Substitutions in a minibinder against prefoldin subunit 4

The target was fungal prefoldin subunit 4.

Target sequence: MSSDKFPLLQREDEGDTEVTWEDQQRINTFSKLNTRLERLEAEYKKQKTEKEYLDDLSMEIELLDEDLPVPYKIGDAFVMLPLEEAQERVEREKETIDQHVEDLDSQISEISSKMEDLKKALYKRFGKSINLERS

Starting minibinder: SAAIEALLERLAAQLARFENAQDARLLMILFMMDFRRALEREEGISPEESAALDRRARRVFRQVLEAVERRERERERQ

Folding the sequences together gives this model.
């Protein structure tokens, strides 16, 4: 089940390559890591989009008269805030997102590296009998 | 989902009540962020459905904003 996406292919010329328990574990691990990587990549994209909205918000706030209150959402309510407070809140949200993106980048890089190591080992064992390329 | 569609209707109605286009533009950004966060929390929405609702929300809010902008221009011509 976890390896359904990456099946072994039968080839006559490779009939002396037996699948060991360790090989099965590598295939299973690769498949599990791929599923996790897809989830992390989707979350990364969502965070980057949120950052784009915050950047747009920051730009719109910079166009406002400094003495006028700014509408902002706190919880489920829209309230009028002093400009300085709205700017501070936007900046804090941008910093929080930047930190989450950095953490996601780190996790994605770590998982990708583990998957490359597994890919090399499995290609060395099976050659053309396995396809581990992501589309 | 009925809850997501109700949220879109409420936000659009709130945006439509504004007389100041600059405030409405800022609120449109905040409402899009709020709507996207609600989509992320909603269970049972496929990625395809979520993207379609996001596109619909963008279209609706833009249309409302344009109406607000038009009314502002008309008031300034008195």

All structures here were modeled, and every effect on binding is a computed estimate that no experiment has tested.

The first mutant combined L26V and M32L, and computed binding went up sharply. Both positions lay in the binder's second helix. Leu26 had rested against the target's Leu57, Val70 and Pro71, whereas the shorter valine kept only Pro71. Leu32 met the target's Tyr53 just as methionine had, and the binder's Leu27 lost touch with the target's Phe78. A smaller side chain at 26 may have let the helix settle more comfortably, but the contacts did not explain the gain, and neither substitution was tested alone. This mutant became the running best.

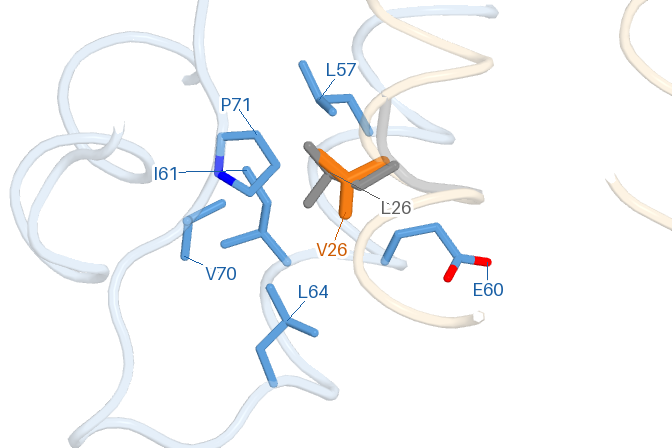
L26V near the target's Leu57, Val70 and Pro71, with the old side chain in gray, the new one in orange and target residues in blue. Each close-up shows one of several predicted models, with close polar atoms joined by dashes; some don't hold up in repeat predictions, and the text doesn't count them.

Next came D34K, which was predicted to be severely damaging. The binder's Asp34, further along the same helix, had formed a salt bridge with the target's Lys73. Lysine would bring positive charges together, and that repulsion probably explained why the mutant could not be placed reliably on the target. Asp34 stayed.

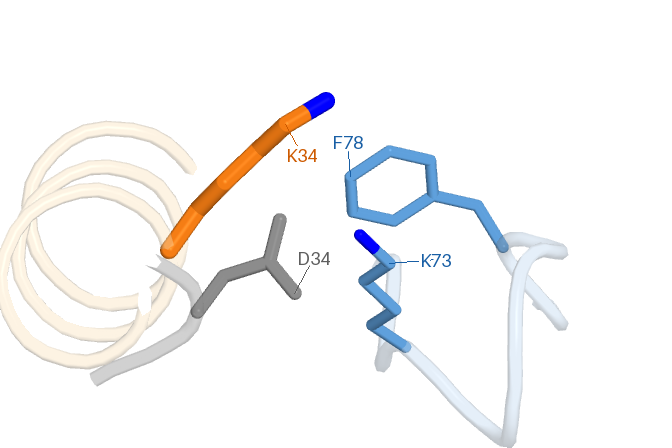
D34K beside the target's Lys73 and Phe78.

With L32M and R37H, computed binding went up. The restored Met32 still leaned on the target's Tyr53, while His37 replaced arginine's salt bridge to the target's Glu50 with a hydrogen bond. That glutamate also lost a salt bridge to the binder's Arg36 and gained contact with the binder's Met33. A compact polar group may have fitted better here, although the credit belonged to the pair. Both were carried forward.

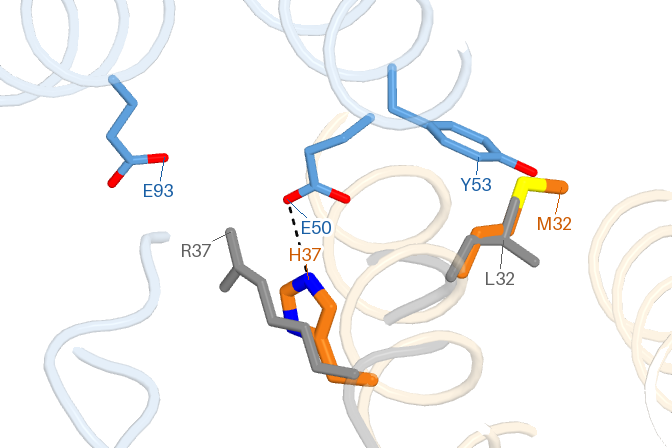
R37H and L32M with the target's Glu50, Tyr53 and Glu93.

The pair I29L and F31L was predicted to be damaging. In the middle of the second helix, Leu29 touched the same target residues as isoleucine had: Tyr53, Asp56, Leu57 and Glu60. Leu31 still met the target's Phe78, but the binder's Leu27 slipped away from the target's Pro71. Since both positions stayed hydrophobic, side-chain shape or the missing aromatic ring may have mattered. Neither substitution was kept.

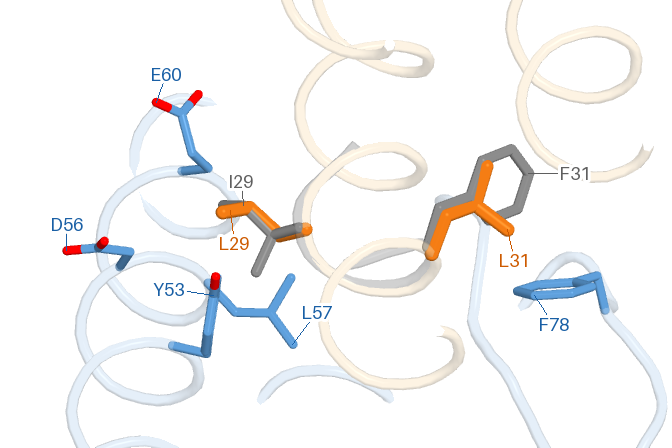
I29L and F31L against the target's Tyr53, Asp56, Leu57, Glu60 and Phe78.

M33L alone sent computed binding steeply down. The binder's Met33 had lain against the target's Glu50, Tyr53 and Leu54, and leucine no longer reached Leu54. Elsewhere, the binder's Leu30 gained the target's Pro71, while the binder's Glu40 lost the target's Lys46. The site seemed to need the reach of a flexible, unbranched chain, and methionine remained.

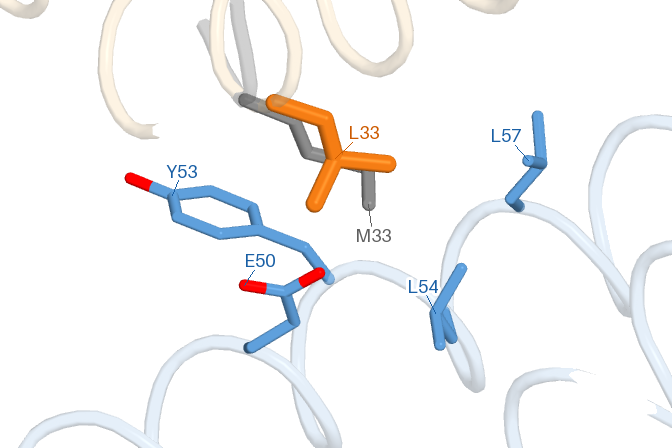
M33L among the target's Glu50, Tyr53, Leu54 and Leu57.

R25Y was predicted to be highly damaging. Early in the second helix, the binder's Arg25 had lain along the target's Glu60 and formed a salt bridge with it. A neutral tyrosine ring could not supply that charge pairing, a plausible reason why no dependable binding arrangement emerged. The running best was unchanged.

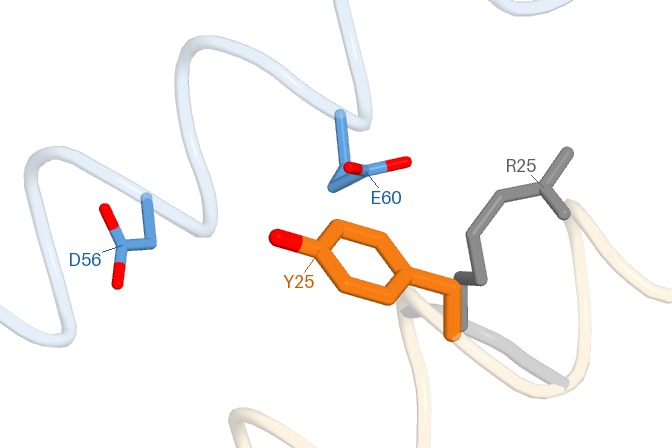
R25Y laid onto the earlier design's pose, near the target's Asp56 and Glu60.

When V26W was tried, computed binding went far down. The binder's Val26 had sat against the target's Pro71, but with tryptophan the binder's placement became uncertain. The large ring system probably demanded more room than this spot offered, and valine was retained.

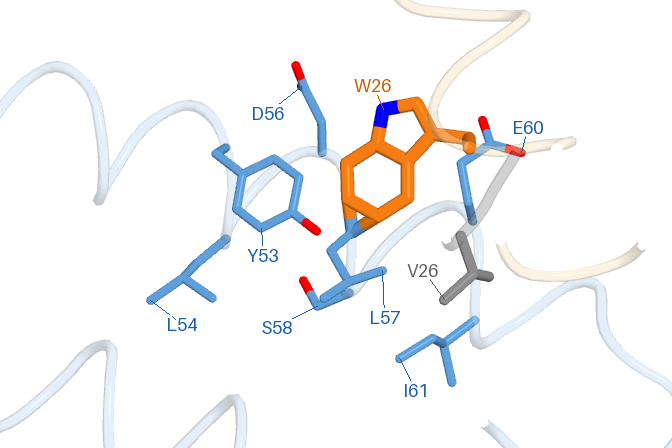
V26W with nearby target residues, including Leu57, Glu60 and Ile61.

The substitution D23Q was predicted to be strongly advantageous. Near the start of the second helix, Asp23 had only grazed the target's Pro71. Glutamine rested against that proline and made a hydrogen bond to the backbone of the target's Pro69. Its longer side chain ends in an amide that can donate a hydrogen bond, as a charged aspartate cannot, which likely suited this target loop. The neighbors shifted too: the binder's Val26 gained the target's Ile61 and Leu64, and its Leu30 traded the target's Phe78 for Pro71. The binder's Ile29 and Met33 gave up the target's Tyr53 and Glu50, respectively. This mutant became the running best.

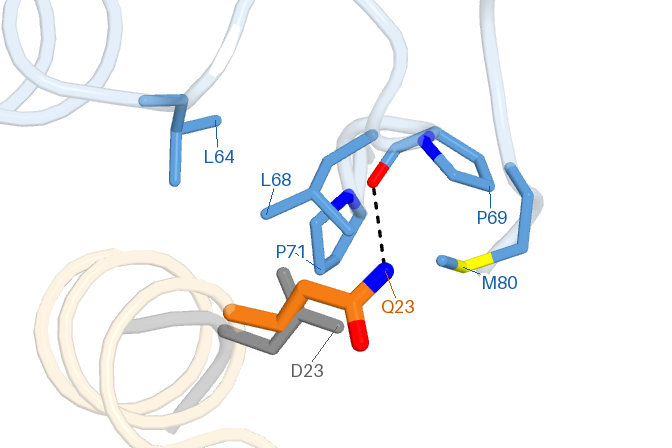
D23Q beside the target's Leu64, Leu68, Pro69 and Pro71.

Combining F31Q with M33F brought computed binding down. Gln31 still touched the target's Phe78, while Phe33 kept the target's Tyr53 but exchanged Leu54 for Glu50. The binder's Leu11, Gln14 and Phe18 came into contact with the target, but its Ile29, Met32 and Arg36 lost interactions. The loss of the target's Leu54 echoed M33L, though the polar residue at 31 may also have contributed. The pair was dropped.

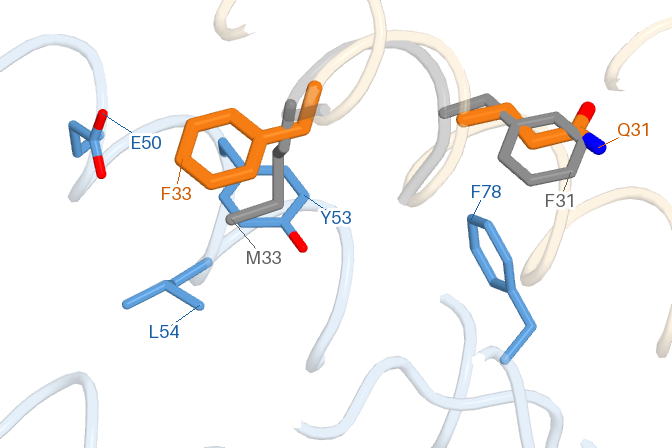
M33F and F31Q with the target's Glu50, Tyr53, Leu54 and Phe78.

A mutant carrying L27Y and I29E was predicted to be very damaging, and it was not retained. The binder's Leu27 had rested on the target's Pro71, and its Ile29 on the target's Asp56, Leu57 and Glu60. Glutamate at 29 would put a negative charge between acidic neighbors, while tyrosine at 27 would add bulk. Either might have been responsible, as the modeled complex was too uncertain to interpret.

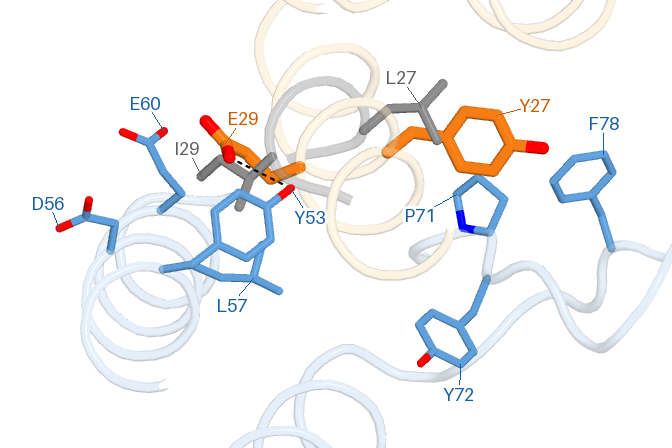
I29E and L27Y near the target's Asp56, Leu57, Glu60 and Pro71.

Q22R together with M32L was predicted to be tolerated, with little change in computed binding. The binder's Gln22 had hydrogen-bonded to the backbone of the target's Leu63 and touched its Leu64 and Leu68. Arginine simply lay against Leu63 and Leu64. The target's Tyr53 stayed in contact with binder position 32 and regained the binder's Ile29. New packing perhaps offset the lost hydrogen bond, and the running best stood.

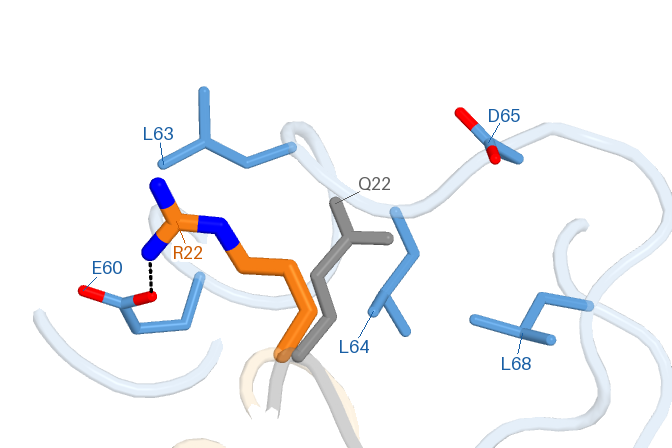
Q22R near the target's Leu63, Leu64 and Leu68.

With D34N, computed binding held about level. Asparagine exchanged the salt bridge to the target's Lys73 for a hydrogen bond and still touched the target's Phe78. Set beside D34K, this suggested that the lysine needed a compatible polar partner, though not necessarily a charged one. The running best kept aspartate.

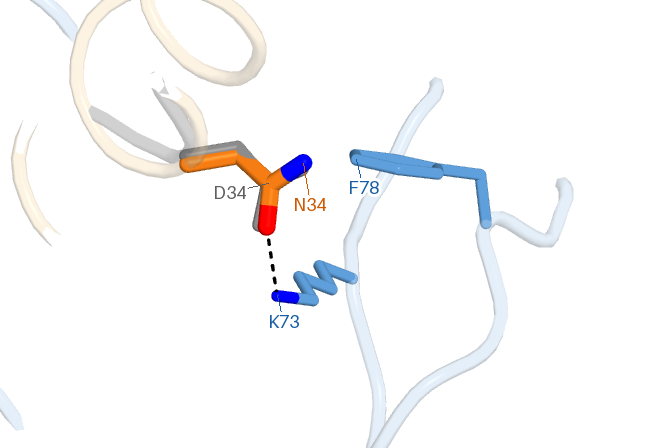
D34N with the target's Lys73 and Phe78.

For M33E with D34P, computed binding went down a long way. Glu33 made a hydrogen bond to the target's Tyr53, but it lost the target's Leu54 and sat close to the like charge of its Glu50. Pro34 gave up the target's Lys73 and only brushed its Phe78. Proline also tends to disrupt helices, so repulsion, lost contacts and backbone strain were all possible causes. Both substitutions were discarded.

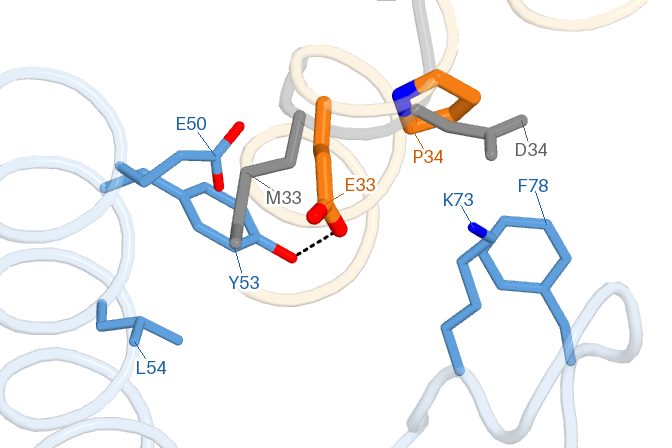
M33E and D34P among the target's Glu50, Tyr53, Leu54, Lys73 and Phe78.

V26N paired with M33K was predicted to be severely damaging. The binder's Val26 had nestled among the target's Glu60, Ile61, Leu64 and Pro71, and its Met33 against the target's Tyr53 and Leu54. The mutant had no trustworthy placement, perhaps because polar and charged groups were costly to bury in these largely hydrophobic spots. It was set aside.

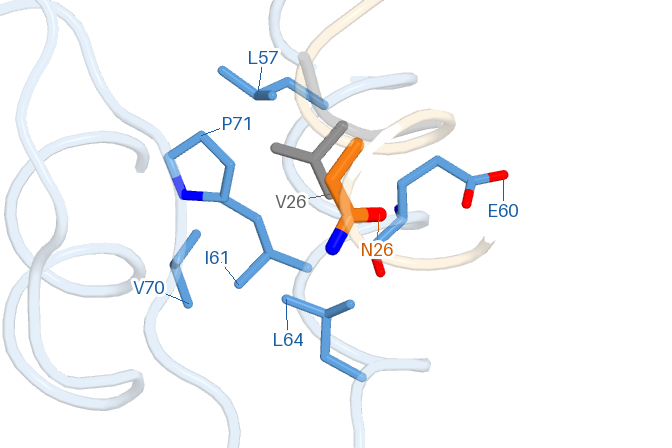
V26N laid onto the earlier design's pose, among the target's Glu60, Ile61, Leu64 and Pro71.

R58W left computed binding essentially unchanged. From the binder's third helix, Arg58 had only skimmed the target's Tyr53, and tryptophan made no consistent contact, although the binder's Ile29 regained that tyrosine. The position appeared peripheral, and the substitution was not adopted.

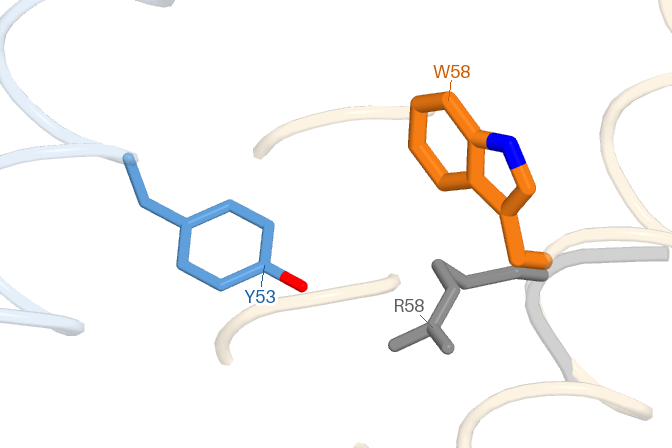
R58W and the target's Tyr53.

N20F and F31N together drove computed binding sharply down. Asn20, in a binder loop, had made only glancing contact with the target's Leu68, while the binder's Phe31 had rested on the target's Phe78. No reliable complex was obtained. Every mutant that replaced Phe31 had fared worse, hinting that its ring mattered, but each had carried another substitution as well.

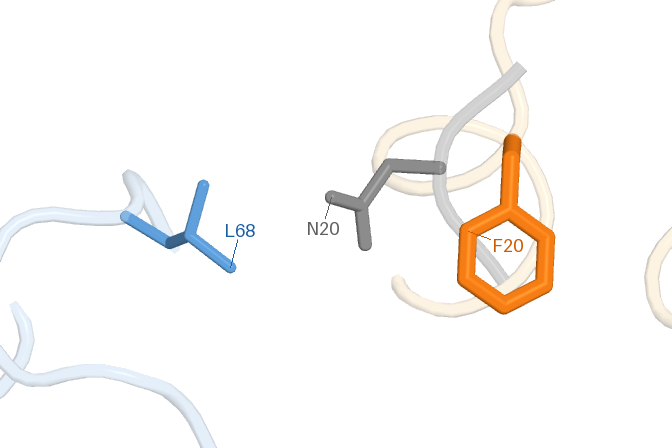
N20F laid onto the earlier design's pose, beside the target's Leu68.

The best design overall was therefore the one carrying D23Q, L26V and R37H, with methionine back at 32. Its computed binding was far above that of the start, and its interface was modeled with confidence.

Best design: SAAIEALLERLAAQLARFENAQQARVLMILFMMDFRHALEREEGISPEESAALDRRARRVFRQVLEAVERRERERERQ

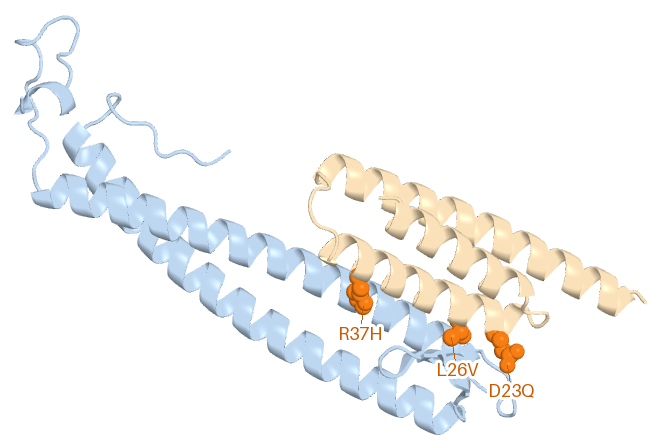
The whole final complex, with the target in pale blue, the binder in pale orange and side chains that differ from the start as orange spheres.

So what did this target want from a binder? The predictions favored an interface carried by the second helix, with a hydrophobic middle and polar ends. In the middle, they preferred a small valine at 26 near the target's Ile61, Leu64 and Pro71, and a flexible methionine at 33 reaching the target's Leu54. The binder's Leu27, Ile29, Leu30 and Phe31 completed that surface, though their separate contributions were not isolated.

At the ends, the predictions favored glutamine at 23 for the backbone of the target's Pro69, arginine at 25 for its Glu60, and aspartate or asparagine at 34 for its Lys73. Histidine at 37, facing the target's Glu50, was supported only as part of a pair, while binder positions 22, 32 and 58 accepted the changes tried. The models argued against great bulk at 26, tyrosine at 25, a positive charge at 34 and even a conservative leucine at 33. On the weaker evidence of paired substitutions, they also discouraged polar or charged residues in the hydrophobic middle and proline within the helix.